# Mutating a nanobody against a Propionibacteriales acyl carrier protein

The target is an acyl carrier protein from Propionibacteriales.

Target sequence: MTGNSRQLIALLRAVARLALPAADQEAYLAGIGVGDLADELALDLEDAPQLGVQLGLTQAELDLLTTIDQHLEQMSGPGNEKLWRGPALHTDERWAEVRQLARQFLFLQGQ

Starting nanobody, numbered sequentially along the chain: QVQLQESGGGLVQAGGSLRLSCAASGNSISKYSMGWYRQAPGKEREFVAAITRYGRLRYADSVKGRFTISRDNAKNTVYLQMNSLKPEDTAVYYCASLKGVYWGQGTQVTVSS

This is the structural model for those sequences.
């Protein structure tokens, strides 16, 4: 597998995790041994906009990655600790928004 | 692009303390989860500590309770406070993004018995 192919697969897997229903996100987190610590859903997206440019994604795909990254950044920082735990995945509209954007990105990739 | 430069390494006696700094330039590190890794001669590079962009702290079992990672986004800098140092902590210490895309050049820490 070439370096670009491996990077694209890793990016798609990272976006797919953000697109999962909340219960499946919790199952994923438990399965990798981090309990309900939701940070792990987003760690591989930290360079996603720049990586997308390198991989030649379309402008629409790049805009979605940038928007997802902006949402995750606004969800970060002091005072937002509970947002990154399992209950918030089910209840906070910001996770629902990220999930919607992730699903939209994956739809564009499937075309 | 982010460039990382470590400092604060040196020679210290067992039981002593050092504070490593990782200065970043080129872009803000607030968007990245950052970590410290180390490599002793003849060994593979190993994880030491991380601070996620979301505020979570993670430590290798071998350093938990002795080392503290922190960041100061205003100074674009990550720190590793190392207390109760042991000869086994002797290594080159690297600052890096957790995805491994950006790496510093390393700073030597030597702990004498």
């Amino acid at each position: 597998m070439t370096g670009n192919s491996r990077q694209l697969i890793a990016l798609l897997r990272a976006v797919a995790r953000l697109a999962l229903p909340a219960a499946d996100q919790e199952a994923y987190l438990a399965g990798i041994g981090v309990g309900d610590l939701a940070d792990e859903l987003a760690l591989d997206l930290e360079d996603a906009p720049q990586l997308g440019v390198q991989l030649g994604l379309t402008q629409a795909e790049l805009d979605l990655l940038t928007t997802i990254d902006q949402h995750l950044e606004q969800m970060s920082g002091p005072g937002n600790e509970k947002l990154w735990r399992g209950p918030a995945l089910h209840t906070d509209e910001r996770w629902a928004e990220v999930r919607q954007l992730a699903r939209q990105f994956l739809f564009l990739q499937g075309q | 692009q982010v460039q990382l430069q470590e400092s604060g390494g040196g020679l210290v006696q067992a039981g002593g303390s050092l504070r490593l700094s990782c200065a970043a330039s080129g872009n803000s590190i607030s968007k990245y989860s950052m970590g410290w890794y180390r490599q002793a001669p003849g060994k593979e590079r190993e994880f030491v500590a991380a601070i996620t962009r979301y505020g979570r702290l993670r430590y290798a079992d071998s350093v938990k309770g002795r080392f503290t990672i922190s960041r100061d986004n205003a100074k674009n800098t990550v720190y590793l406070q190392m207390n109760s140092l042991k000869p086994e902590d002797t290594a080159v210490y690297y600052c890096a993004s957790l995805k491994g895309v950006y790496w510093g050049q390393g700073t030597q820490v030597t702990v004498s018995s």

All structures and outcomes described here are computed predictions that no experiment has verified.

## 1. Y32M/Y54F/R56Y

In the binder's CDR1, Tyr32 hydrogen-bonds to target Asp47. In CDR2, Tyr54 lies against target Asp39, Ala42, Leu43, Leu72 and Trp84 and hydrogen-bonds to the Ala42 backbone. Binder Arg56 touches target Leu37 and forms a salt bridge with Asp39, but sits near the like-charged Arg85.

This variant is likely a poorer binder than the starting design, which remains the baseline. It has no reliable modelled pose. Three polar interactions are at stake, and their effects cannot be separated.

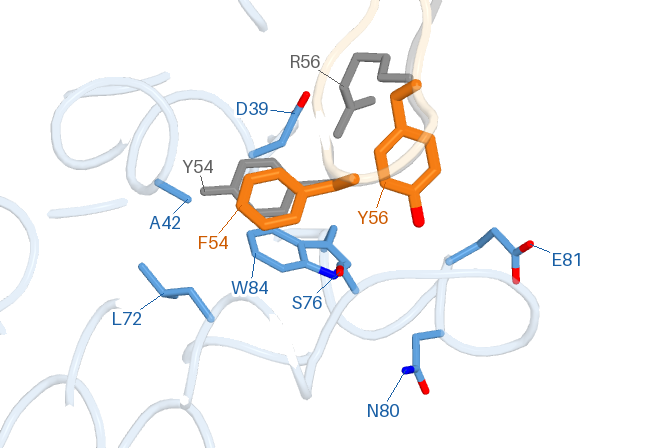
Y54F and R56Y near target Asp39, Ala42, Leu72 and Trp84, with old side chains gray, new ones orange and target residues blue. Here and below, any dashes link polar atoms that lie close in one sampled model; a bond that most other predictions lack is treated as absent in the text.

## 2. R56M

Binder Arg56, between target Asp39 and Arg85, becomes an uncharged methionine.

Versus the baseline, this variant is probably the stronger binder, and it is carried forward. Met56 rests against target Asp39 and Trp84. Binder Arg58, already paired with target Glu40, now also bridges to Asp39 and touches Leu37, while binder Tyr32 loosens from Asp47. Methionine plausibly removes repulsion from Arg85 and suits the tryptophan surface, with Arg58 replacing the lost salt bridge.

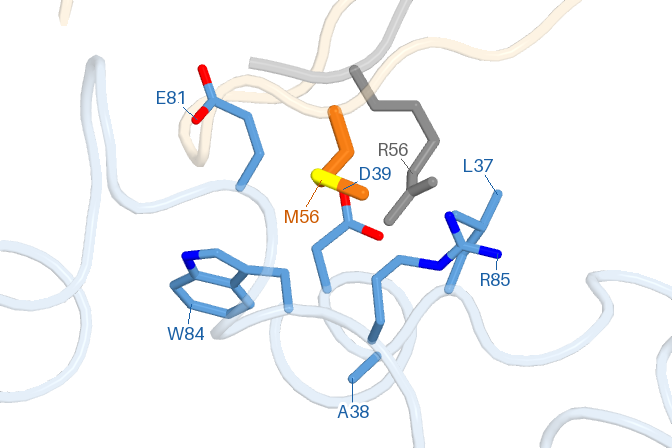
R56M among target Leu37, Asp39, Trp84 and Arg85.

## 3. T52S/Y54K/R58K

Binder Thr52 hydrogen-bonds to target Asp39 and touches Leu43, Tyr54 occupies the patch around Leu72 and Trp84, and Arg58 pairs with Asp39 and Glu40.

The combination is predicted to be strongly unfavorable for binding, and no pose is dependable. Lysine on a largely nonpolar patch is a plausible cause, although the other two mutations may contribute.

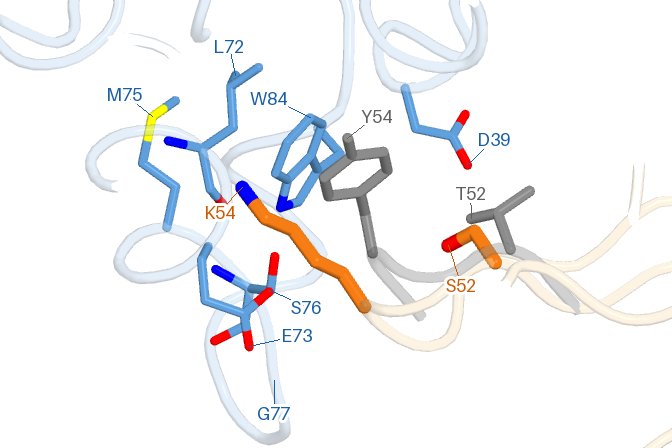
Y54K and T52S laid onto the baseline pose, near target Asp39, Leu72 and Trp84.

## 4. L57T

Binder Leu57 in CDR2 has no persistent contact with the target.

With L57T, predicted binding is about unchanged, and the baseline stays. Thr57 only grazes target Leu37. Binder Met56 gains contact with target Glu81 and binder Lys99 bridges to Glu46, while binder Ser33 loses its backbone hydrogen bond to Glu46. Position 57 appears peripheral, and these small shifts may cancel.

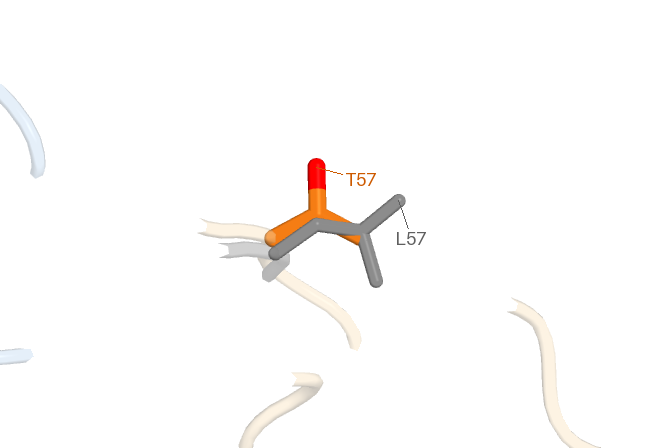
L57T, with no target residue close enough to be drawn.

## 5. S33A

Binder Ser33 in CDR1 hydrogen-bonds to target Glu46 through both its side chain and its backbone. Alanine removes only the hydroxyl.

In the model, S33A seems to hurt binding severely, leaving no trustworthy pose. Such a large effect from one oxygen suggests that the hydroxyl's bond to the carboxylate anchors this loop.

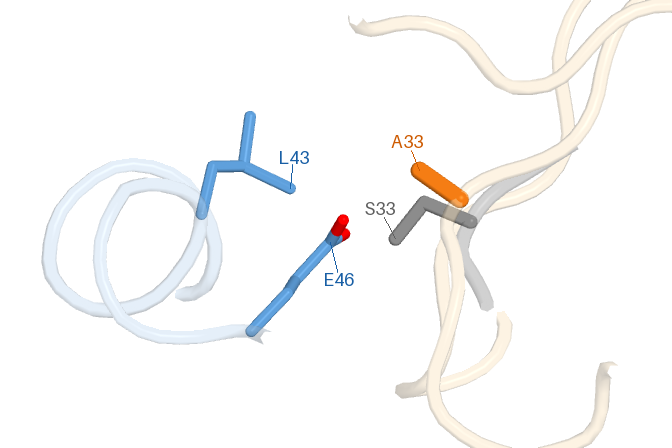
S33A beside target Leu43 and Glu46.

## 6. Y54V

Binder Tyr54, whose ring reaches target Ala42, Leu43, Leu72 and Trp84, becomes a small branched residue.

Relative to the baseline, Y54V is expected to reduce binding sharply. The model cannot place the variant with confidence. Valine is nonpolar but probably too short to span the patch.

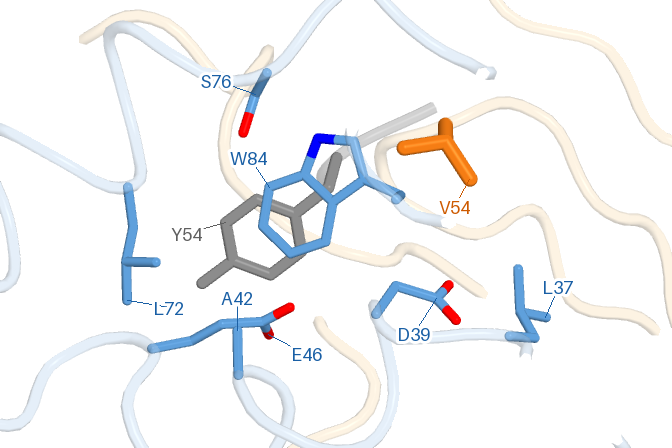
Y54V facing target Asp39, Ala42, Leu72 and Trp84.

## 7. Y54K/M56V/K99N

Binder Tyr54 and Met56 both lean on target Asp39 and Trp84. Lys99 in CDR3 only brushes target Leu43, Asp44, Glu46 and Asp47.

This variant is likely a far poorer binder than the baseline, and its pose is unresolved. It replaces both side chains covering Trp84 and removes a positive charge near an acidic surface. Any of these changes could matter.

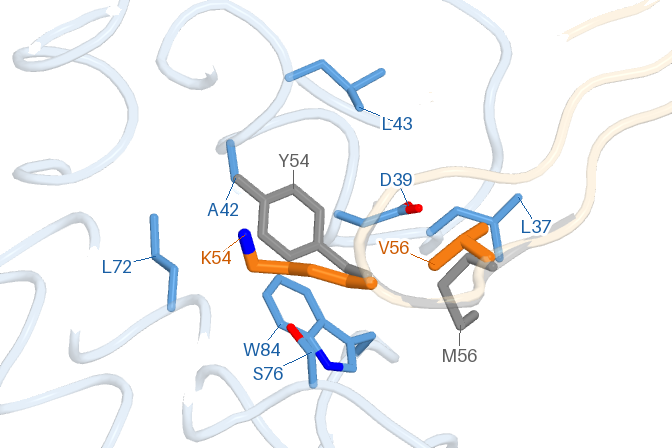
Y54K and M56V laid onto the baseline pose, near target Asp39, Leu43, Leu72 and Trp84.

## 8. L57F/K99I

Binder Leu57 lacks a steady partner, and Lys99 lies loosely against the target's acidic stretch from Asp44 to Asp47.

Against the baseline, this variant is probably the weaker binder. No reliable pose emerges. Isoleucine offers the carboxylates no countercharge, which may explain the result, but Phe57 is not tested alone.

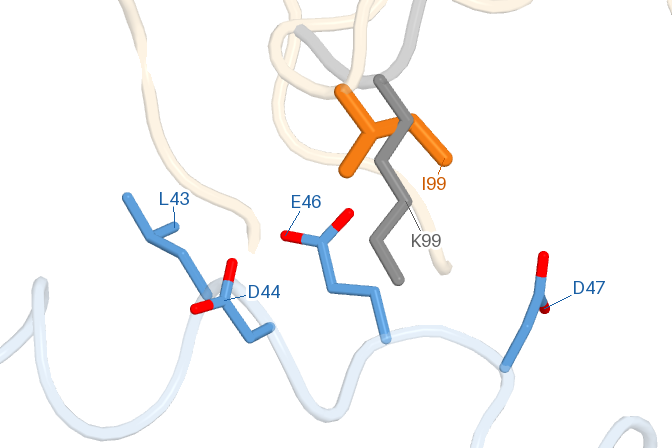
K99I near target Leu43, Asp44, Glu46 and Asp47.

## 9. S33T

Binder Ser33, hydrogen-bonded to target Glu46, keeps a hydroxyl and gains a methyl group.

S33T is predicted to be unfavorable for binding, though less so than S33A, and its pose is uncertain. A hydroxyl alone appears insufficient: the methyl group may crowd the site or turn the hydroxyl away from Glu46.

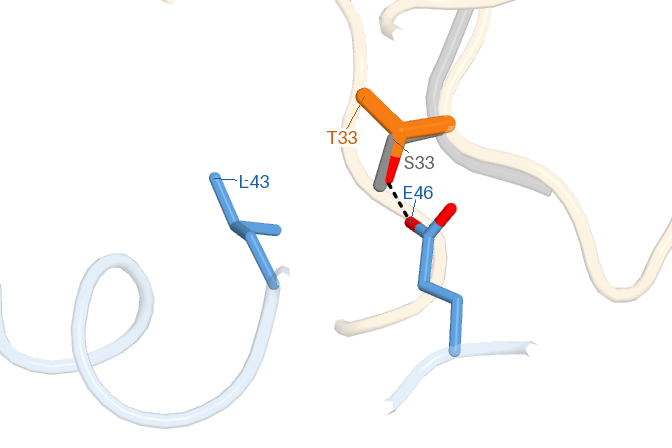
S33T next to target Leu43 and Glu46.

## 10. S97R/K99R

In the binder's CDR3, Ser97 makes no lasting target contact, and Lys99 only skims Leu43 and the neighboring acidic residues.

With both mutations, binding would probably be improved, and this variant becomes the baseline. Arg97 forms a salt bridge with target Asp47. Arg99 bridges to Glu40 and Asp44 and lies against Leu43, which binder Tyr54 no longer contacts. Arginine's reach and broad charged group likely suit these carboxylates, although neither mutation can be credited individually.

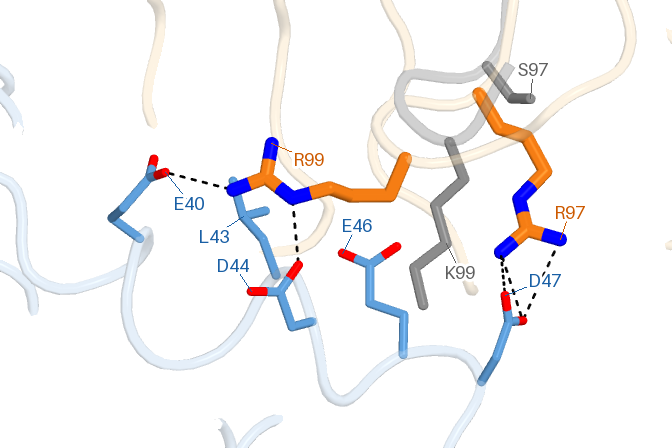
K99R and S97R along target Glu40, Leu43, Asp44, Glu46 and Asp47.

## 11. Y54M

Binder Tyr54 now rests on target Asp39, Ala42, Leu72 and Trp84.

Computationally, Y54M seems to hurt binding badly. The pose shifts, and Met54 leaves the patch, making only slight contact with target Asp47. Binder Thr52, Arg53 and Arg99 lose their packing against target Asp39, Glu46 and Leu43, respectively. A flexible nonpolar chain apparently cannot substitute for a broad, rigid ring.

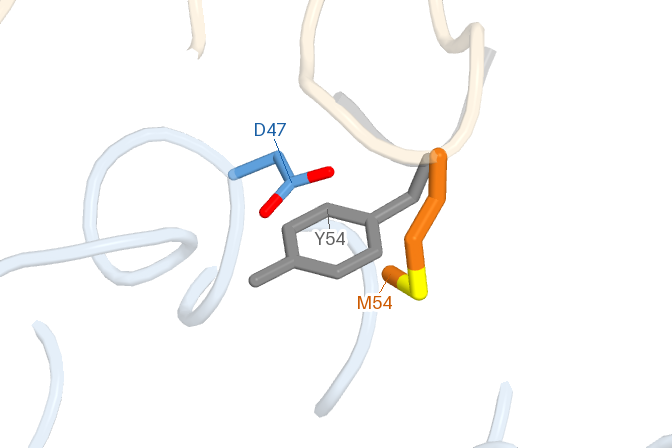
Y54M with the old binder laid onto the new pose, near target Asp47.

## 12. Y54E/R97S

Binder Tyr54 covers the patch around target Trp84, and Arg97 pairs with target Asp47.

Relative to the baseline, this variant is predicted to reduce binding greatly, with no credible pose. Glutamate would bring negative charge onto a nonpolar patch beside Asp39, and serine gives up a salt bridge. Both may contribute.

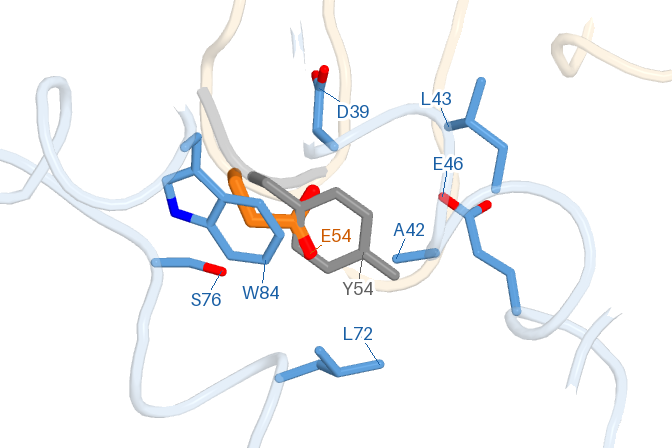
Y54E laid onto the baseline pose, near target Asp39, Ala42, Leu72 and Trp84.

## 13. L98G/R99K

Binder Leu98 lightly touches target Leu43, while Arg99 lies against Leu43 and pairs with Glu40 and Asp44.

This variant is likely a much poorer binder than the baseline. Lys99 keeps only the Glu40 salt bridge, and Gly98 grazes Glu46. Binder Tyr54 regains contact with Leu43. The lost Asp44 pairing could be responsible, as could a CDR3 loosened by glycine.

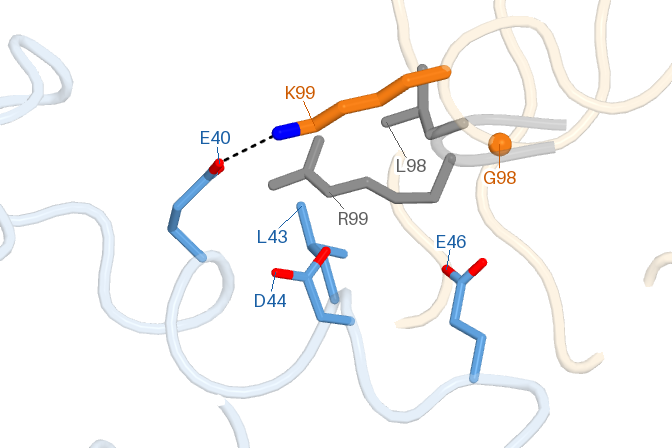
R99K and L98G near target Glu40, Leu43, Asp44 and Glu46.

## 14. Y32F/M34I/Y54W

Binder Tyr32 now only brushes target Glu46 and Asp47, Met34 has no steady target contact, and Tyr54 lies on Asp39, Ala42, Leu72 and Trp84.

Versus the baseline, this variant is probably the stronger binder, and all three mutations are kept. Trp54 gives up Asp39 but covers Ala42, Leu43, Leu72, Ser76 and Trp84. Binder Arg97 adds a salt bridge to Glu46. Phe32 remains marginal, and Ile34 stays off the interface. The larger ring plausibly fills the patch better, but no variant isolates its effect.

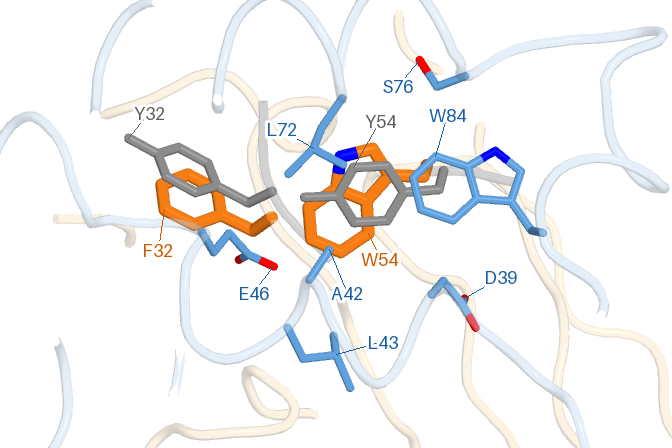
Y54W and Y32F with target Ala42, Leu43, Glu46, Leu72, Ser76 and Trp84.

## 15. R53Y

Binder Arg53 in CDR2 lies against target Glu46 and forms salt bridges with Asp69 and Glu73.

R53Y is predicted to be highly unfavorable for binding. Tyr53 makes only a hydrogen bond to Asp69. Binder Thr52 also loses its hydrogen bond to target Asp39, Arg58 its contact with Leu37, and Arg97 its bridge to Asp47. A neutral hydroxyl probably cannot replace a charge shared between two carboxylates, and the loss appears to unsettle the wider interface.

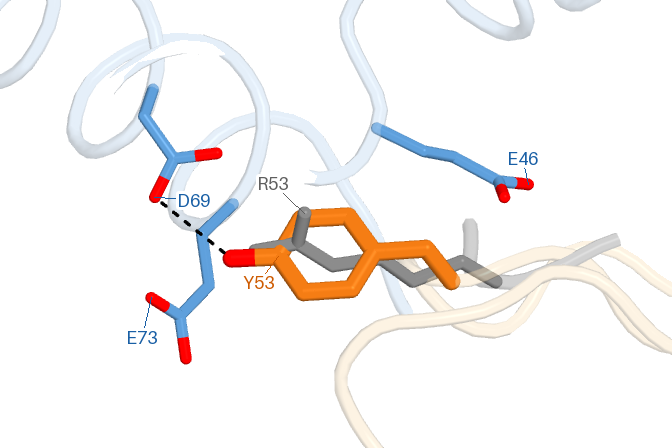
R53Y near target Glu46, Asp69 and Glu73.

## 16. F32L/S33K/R97F

All three binder residues adjoin target Glu46: Phe32 touches it lightly, Ser33 hydrogen-bonds to it, and Arg97 bridges to both it and Asp47.

With these mutations, binding would probably be severely compromised, and the model finds no convincing pose. Lysine's charge suits Glu46, but it may not fit where even threonine is poorly tolerated. Phe97 also cannot form salt bridges, so the cause remains unassigned.

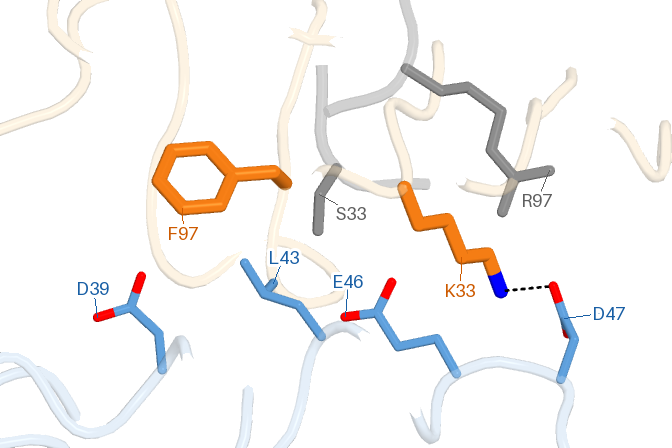
S33K and R97F near target Leu43, Glu46 and Asp47.

## Final design and target preferences

The best design is variant 14, which carries Y32F/M34I/Y54W/R56M/S97R/K99R. It is predicted to bind far better than the starting nanobody, with moderate confidence in the modelled interface.

Final sequence: QVQLQESGGGLVQAGGSLRLSCAASGNSISKFSIGWYRQAPGKEREFVAAITRWGMLRYADSVKGRFTISRDNAKNTVYLQMNSLKPEDTAVYYCARLRGVYWGQGTQVTVSS

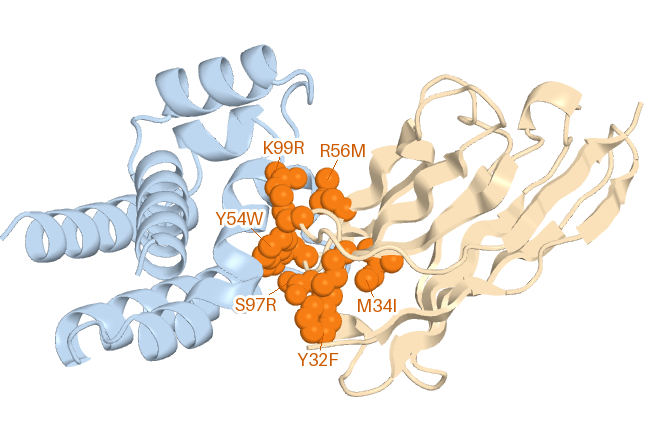
The final complex, with the target pale blue, the binder pale orange and side chains that differ from the start as orange spheres.

The predictions favor a large aromatic residue at binder position 54, covering target Ala42, Leu43, Leu72 and Trp84, with an uncharged methionine at 56 beside it. Around this core, they favor arginines facing the target's carboxylates: position 53 for Asp69 and Glu73, 58 for Asp39 and Glu40, 97 for Glu46 and Asp47, and 99 for Glu40 and Asp44. Among these, only position 53 is tested alone. Binder Ser33 supplies a small hydrogen-bond donor for Glu46, Thr52 bonds to Asp39, and Leu98 adds contact with Leu43.

The predictions argue against nonaromatic residues at binder position 54, against replacing Ser33 even conservatively, and against removing the charge at 53. Positive charge is not favored everywhere on this acidic target: position 56, near target Arg85, fares better with methionine than with arginine.